Interviewer: The target is a Streptomyces type II toxin-antitoxin system RelE/ParE family toxin: MYKLRYSPPVEAVWDSLPDQARDEFTRAIAAACDDPWKHTKPRGEDPRDVRRILHLQHTVAGLLIMEAATFGRIYVDSLDYLS

The starting binder is a nanobody, numbered sequentially: EVQLVESGGGLVQAGDSLRLSCTASGRSVSKSTTAWFRQAPGKEREFVSVILVKLGLIDYADSVRGRFSISADSAKNTVYLQMNSLKPEDTAVYYCAVDGGDERVLSPDENDYAHWGQGTQVTVSS

A model of the two together, with the target as the first chain:
């Protein structure tokens, strides 16, 4: 399991989401915490890019993967509502 | 002052269920990450389960996944650990822990938790 951290702007967007978007994001971020490389897309062309995109039906999130000796980390640095 | 009080431990038979409670004071569980850890005699403390109430995010150690469930009751400022299909290897002191209050974190790492209860003993006989 990767450690999850998220920014205050992400929390603010989360607070405004309808239930369907919240449920979708929660399921996807839980999967990313188990294996972020498998459950996210690279932001650019390089599949090893630590900058990830989580593009869902109702939201898109930017993530950063930070590997470590004991526990890797995922930082959610953006969350946008798509409707 | 943040205080956590665990309750609900006891002696049970293999296959039985128990529900542990962790009641917080000085901190809102709805704005916190709360985790359960356990320590068996002669072993290191290990992660059991975690809940980040704000996002509704939950995770479990592989050894308890499918048997244990974590939940929160924000009105009672309490986090629960429902333990089903208990095995002798679940015998341990169970601790609840909560983050430092300014974190937006979901973590299996005991070092990310600032406040700890005194623990409750769970003993599962075969």
């Amino acid at each position: 399991m990767y450690k999850l951290r998220y920014s205050p702007p992400v929390e603010a967007v989360w607070d405004s989401l309808p239930d369907q978007a919240r449920d979708e994001f929660t399921r996807a971020i839980a999967a990313a915490c188990d294996d972020p490389w498998k459950h996210t897309k690279p932001r650019g062309e390089d599949p090893r890019d630590v900058r990830r995109i989580l593009h869902l039906q109702h939201t898109v999130a930017g993530l950063l993967i930070m590997e470590a000796a004991t526990f890797g980390r995922i930082y959610v640095d953006s969350l946008d509502y798509l409707s | 002052e943040v205080q956590l009080v665990e309750s609900g431990g006891g002696l049970v038979q293999a296959g039985d269920s128990l529900r542990l409670s962790c009641t917080a004071s000085g901190r809102s569980v709805s704005k916190s990450t709360t985790a359960w850890f356990r320590q068996a005699p002669g072993k290191e403390r290990e992660f059991v389960s975690v809940i980040l109430v704000k996002l509704g995010l939950i995770d479990y150690a592989d050894s308890v996944r499918g048997r244990f469930s974590i939940s929160a009751d924000s009105a009672k400022n309490t986090v629960y650990l429902q333990m089903n299909s208990l095995k002798p290897e679940d015998t341990a002191v169970y601790y609840c822990a909560v983050d430092g209050g300014d974190e937006r974190v979901l973590s299996p790492d005991e070092n990310d938790y600032a406040h700890w209860g005194q623990g409750t003993q769970v003993t599962v006989s075969s």

Designer: All structures and binding changes here are computed predictions, not observations.

Interviewer: What would you expect Gly56Asn + Leu57Asn, in the binder's CDR2, to do to binding?

Designer: Probably weaken it. Leu57 packs against the target's helical Thr26, Ile29 and Ala30, whereas Asn57 only grazes target Met1. Position 56 loses its faint touch on Thr26, and the pose shifts. A polar amide plausibly suits that greasy patch poorly, though either substitution could be responsible.

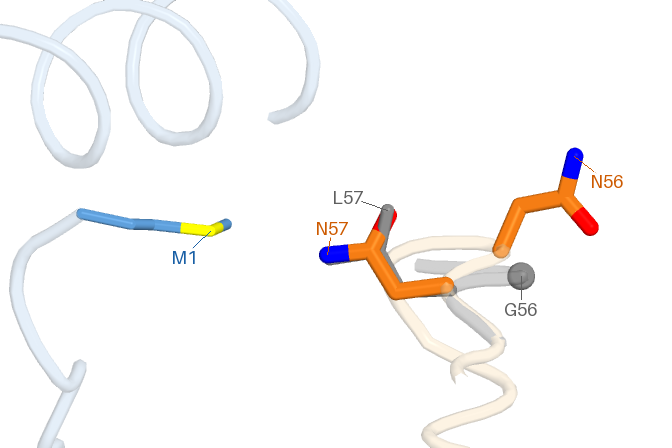
Gly56Asn + Leu57Asn near target Met1, with the old binder laid onto the new pose: old side chains gray, new ones orange, target residues blue. These views use one predicted model apiece and draw its polar contacts as dashes; the text counts only contacts that most of the models share.

Interviewer: How does Glu103Ser, in CDR3, alter recognition?

Designer: Predicted recognition worsens sharply, with no reliable binding pose. Glu103 has no steady target contact in the parent sequence, so contacts don't explain this.

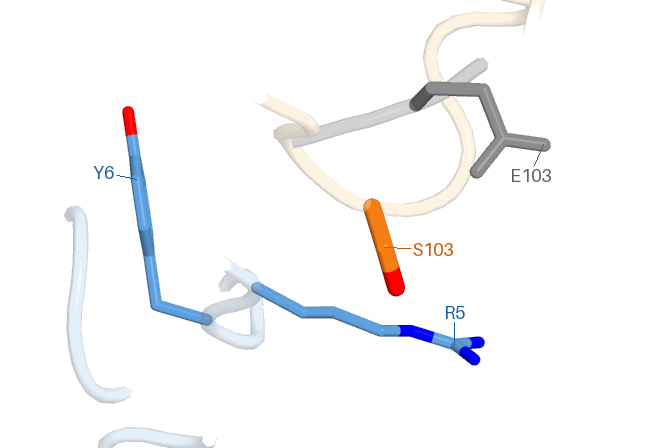
Glu103Ser with target Arg5 and Tyr6.

Interviewer: How does the CDR3 variant Leu106Trp + Pro108Thr fare?

Designer: Far worse in the model, which cannot place it with confidence. Leu106 packs on target Met1 and Leu4 and forms a backbone hydrogen bond with Leu4, while Pro108 rests against target Met1 and Phe71. Either change could disturb that arrangement.

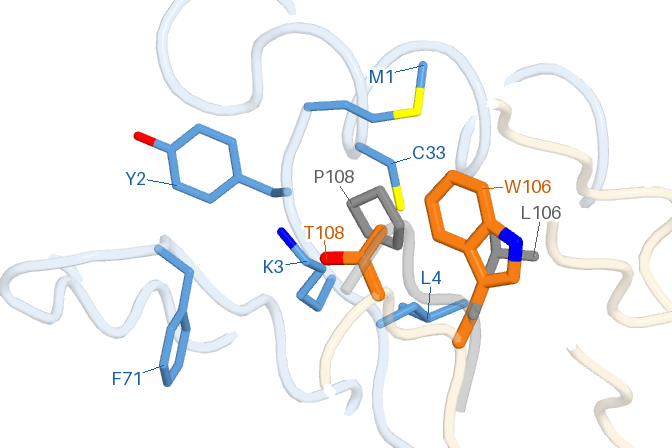
Leu106Trp + Pro108Thr with target Met1, Leu4, Cys33 and Phe71.

Interviewer: Could Leu106Trp alone weaken the interaction?

Designer: Unlikely; it is predicted to strengthen it, and this becomes the parent sequence. Tryptophan keeps leucine's contacts and also reaches target Cys33, probably filling the hydrophobic space more fully. Binder Arg104 gains a hydrogen bond to the backbone of target Tyr6. That casts suspicion on Pro108Thr in the previous pair.

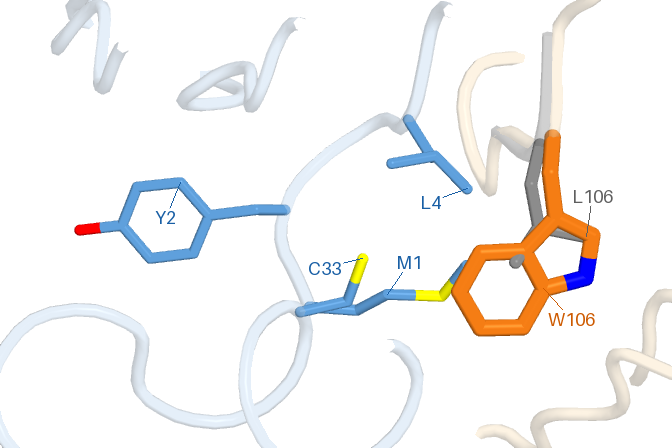
Leu106Trp with target Met1, Leu4 and Cys33.

Interviewer: What should Leu57Trp + Val105Phe do to binding strength?

Designer: Weaken it greatly, by prediction. Trp57 trades target Ala30 for Leu4, Tyr6 and Phe25, while Phe105, like the valine, packs on target Arg5. Touching more residues need not mean fitting better, and either ring may be too bulky.

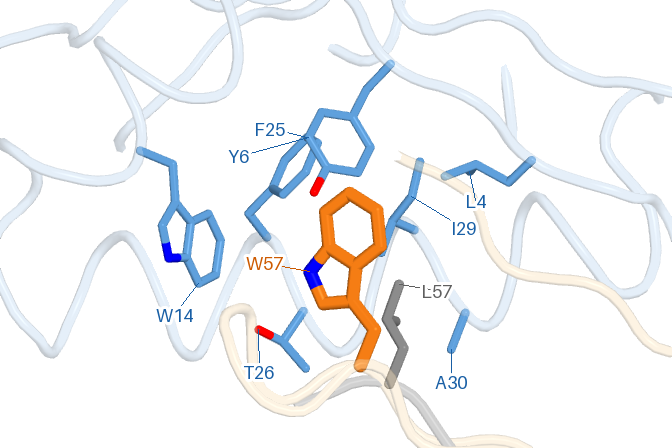
Leu57Trp with target Leu4, Tyr6, Phe25, Thr26, Ile29 and Ala30.

Interviewer: How does Leu52Asn + Arg104Ile affect recognition?

Designer: Modelled recognition is much poorer. Asn52, in CDR2, gives up leucine's packing on target Tyr6. Arg104 hydrogen-bonds to Tyr6's backbone, packs on target Tyr6, Pro8 and Glu11, and forms a salt bridge with Glu11; isoleucine merely brushes target Leu4. The arginine looks the larger loss, but the pair doesn't establish that.

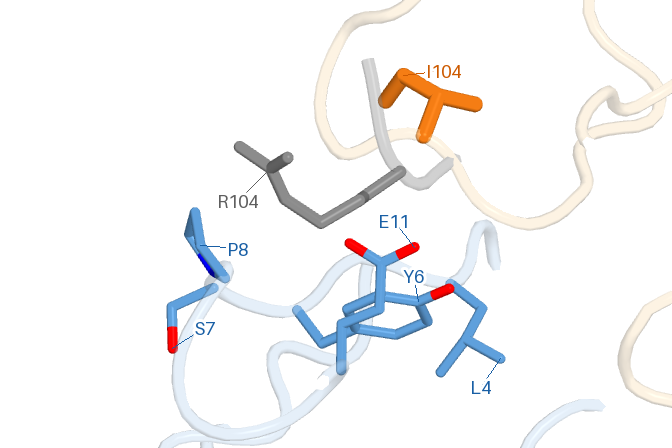
Arg104Ile with target Leu4, Tyr6, Pro8 and Glu11.

Interviewer: How does Ile58Thr compare with the parent sequence?

Designer: It is predicted to fare worse. Neither side chain at this CDR2 position contacts the target steadily, so the interface offers no direct explanation.

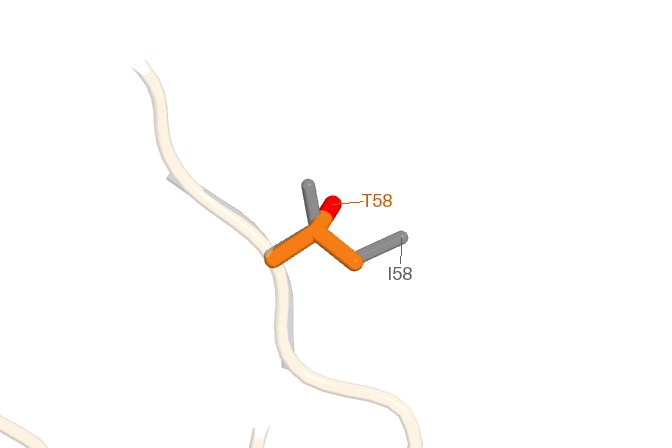
Ile58Thr, with no target residue close enough to draw.

Interviewer: Could Ser107Asp + Asp109Tyr, in CDR3, weaken binding?

Designer: Yes, severely in the prediction, and no dependable pose emerges. Both original residues pack on target Lys3, and Asp109 also forms a salt bridge with it and touches target Phe71. An acid at 107 may be no replacement for one at 109, although the two effects aren't separated.

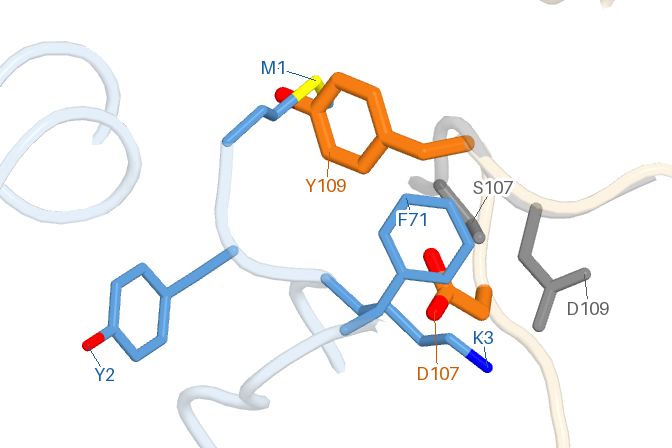
Ser107Asp + Asp109Tyr laid onto the parent's pose, with target Lys3 and Phe71.

Interviewer: What do you expect from Arg104Glu?

Designer: Much weaker predicted binding. Glutamate still packs on target Tyr6, but the hydrogen bonds disappear, and the salt bridge to target Glu11 gives way to two neighbouring negative charges. Repulsion and lost backbone pairing probably both contribute.

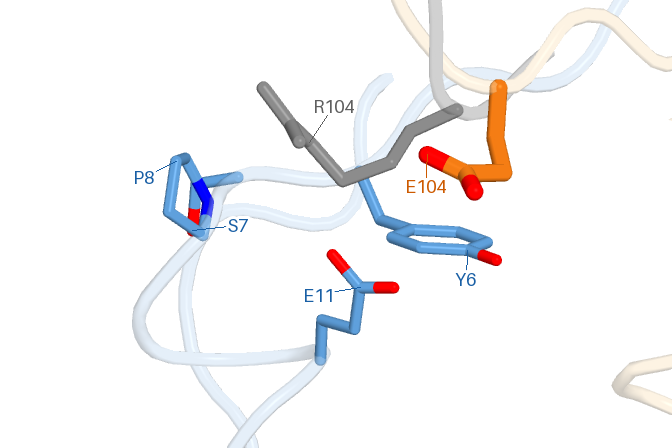
Arg104Glu with target Tyr6, Pro8 and Glu11.

Interviewer: How does Leu57Phe change recognition?

Designer: It worsens greatly in the model. Phenylalanine keeps target Thr26, Ile29 and Ala30 and adds Leu4. However, binder Leu55 loses its hydrogen bond to Thr26, and binder Arg104 loses one to target Tyr6. I infer that the rigid ring unsettles its neighbours, which would also fit the Trp57 variant.

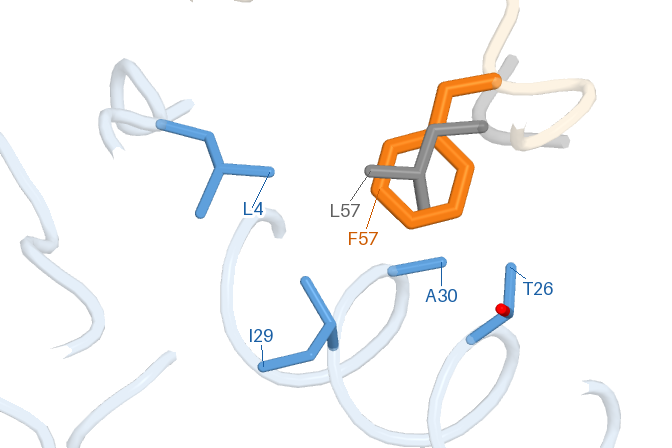
Leu57Phe with target Leu4, Thr26, Ile29 and Ala30.

Interviewer: How does Glu103Ser + Trp106Tyr fare?

Designer: Better, by prediction, so it becomes the parent sequence. Tyr106 retains tryptophan's contacts with target Met1, Leu4 and Cys33. Ser103 keeps the backbone hydrogen bond to target Arg5 that Glu103 makes in the Trp106 design. Binder Arg104 even loses its salt bridge, and Leu52 its packing, so contacts don't explain the gain. Since Glu103Ser alone fares badly alongside Leu106, its effect seems to depend on context.

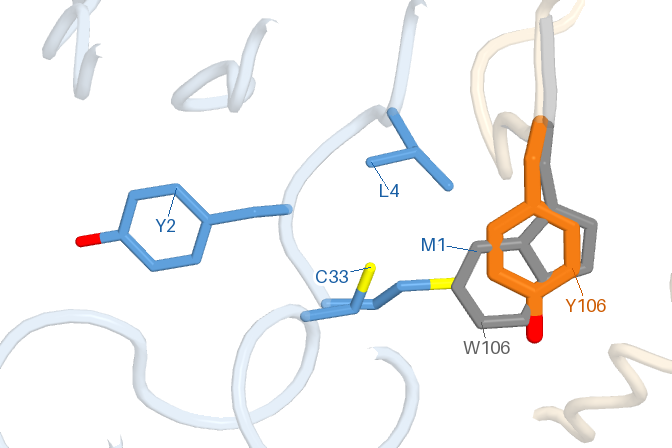
Trp106Tyr with target Met1, Leu4 and Cys33.

Interviewer: Could Lys54Asp + Leu57Phe, in CDR2, weaken the interaction?

Designer: Yes, it likely weakens it drastically, and the model settles on no convincing pose. Lys54 forms salt bridges with target Glu11 and Asp15 and packs on target Trp14. Aspartate would presumably repel those acids, but Phe57 is already unfavorable by itself, so the charge reversal can't be singled out.

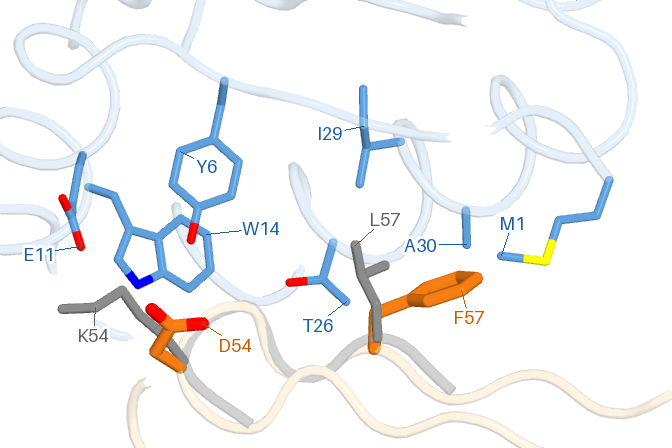
Lys54Asp + Leu57Phe laid onto the parent's pose, with target Glu11, Trp14, Thr26, Ile29 and Ala30.

Interviewer: What would Ser103Trp + Asp109Trp do to binding?

Designer: Probably weaken it a great deal; the computed placement is unreliable. Ser103 bonds to target Arg5 through its backbone, and Asp109 pairs with target Lys3. Tryptophan cannot supply that negative charge, and either large ring might crowd CDR3.

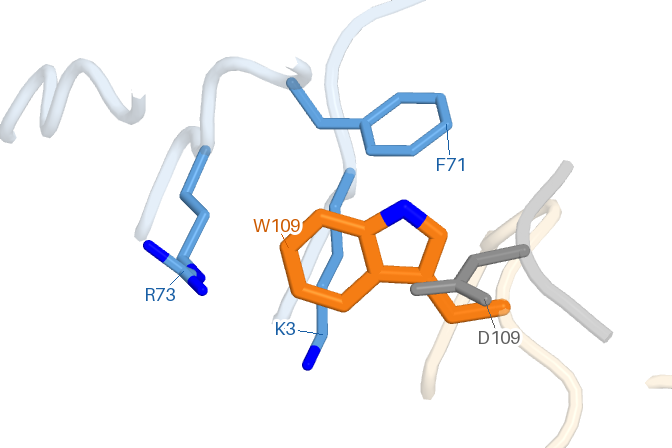
Asp109Trp with target Lys3, Phe71 and Arg73.

Interviewer: How does Asp59Glu + Tyr106Trp alter recognition?

Designer: Predicted recognition worsens. Trp106 makes the same contacts as tyrosine. Glu59, in CDR2, still packs on target Met1 but brings its negative charge near target Asp34, and binder Val50 loses contact with Met1. Repulsion is plausible, though the ring swap may matter too.

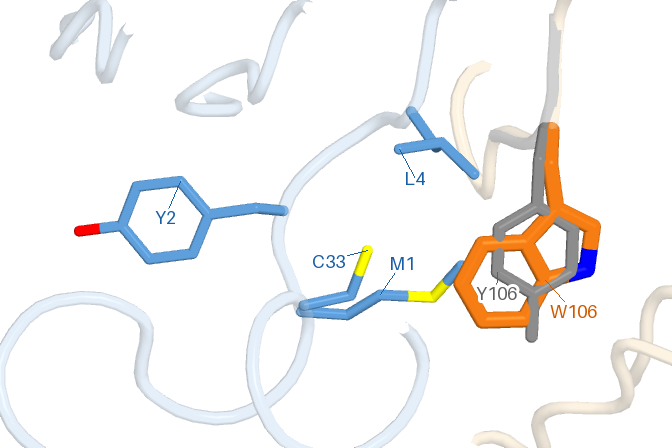
Tyr106Trp with target Met1, Leu4 and Cys33.

Interviewer: How does Leu52Gln compare?

Designer: It fares worse in the model. Leucine only skims target Tyr6 in this parent sequence, while glutamine hydrogen-bonds to it. Binder Arg104 regains its salt bridge, but binder Lys54 loses its backbone hydrogen bond to target Trp14. The new bond may not repay the cost of putting a polar group there.

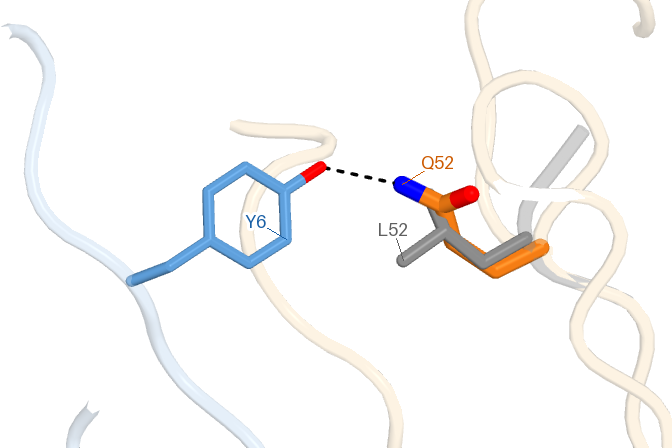
Leu52Gln with target Tyr6.

Interviewer: Could Lys54Pro weaken binding?

Designer: Yes, it is predicted to weaken it greatly. Lysine's contacts with target Glu11, Trp14 and Asp15 vanish, leaving proline with a backbone hydrogen bond to target Arg22. Binder Leu55 and Arg104 also lose their hydrogen bonds to target Thr26 and Tyr6, respectively. Proline removes the charge and probably reshapes the loop.

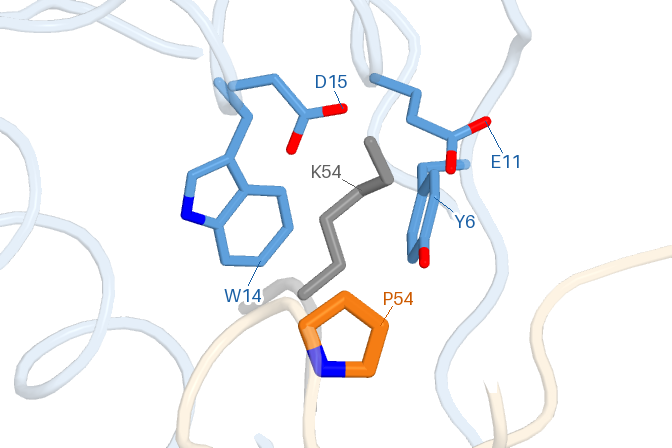
Lys54Pro with target Tyr6, Glu11, Trp14 and Asp15.

Interviewer: Which design is best overall?

Designer: The one carrying Glu103Ser + Leu106Tyr, which has a confidently modelled interface and is predicted to bind far better than the start: EVQLVESGGGLVQAGDSLRLSCTASGRSVSKSTTAWFRQAPGKEREFVSVILVKLGLIDYADSVRGRFSISADSAKNTVYLQMNSLKPEDTAVYYCAVDGGDSRVYSPDENDYAHWGQGTQVTVSS

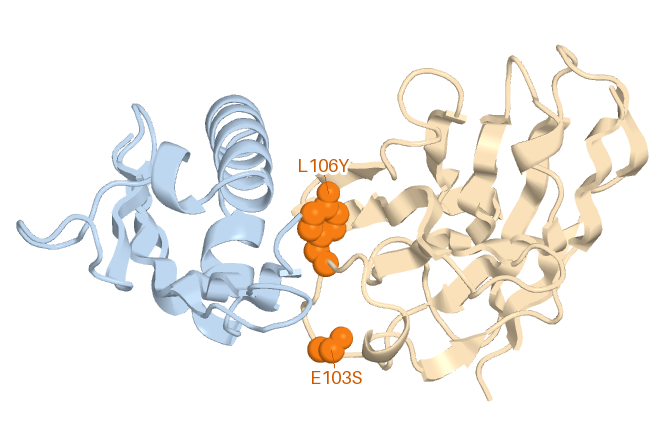
The final complex, with the target pale blue, the binder pale orange and the side chains differing from the start as orange spheres.

Interviewer: What does this target want from a binder?

Designer: The predictions favor a CDR3 that pairs with the target's first strand, through backbone bonds from binder positions 104 and 106 to target Tyr6 and Leu4. Position 106 suits an aromatic ring spanning target Met1, Leu4 and Cys33, with tyrosine alongside Ser103 the best combination tried. Binder Pro108 appears worth keeping against target Met1 and Phe71.

They also favor complementary charges: binder Lys54 facing target Glu11 and Asp15, Arg104 near Glu11, and the acids Asp109 and Asp112 facing target Lys3. In CDR2, they favor aliphatic side chains, with Leu55 on target Tyr6 and Trp14, Leu57 on the target helix, and Leu52 and Ile58 left alone.

They disfavor aromatic bulk at binder position 57, an acid at 104, proline at 54, and polar replacements at 52 or 58.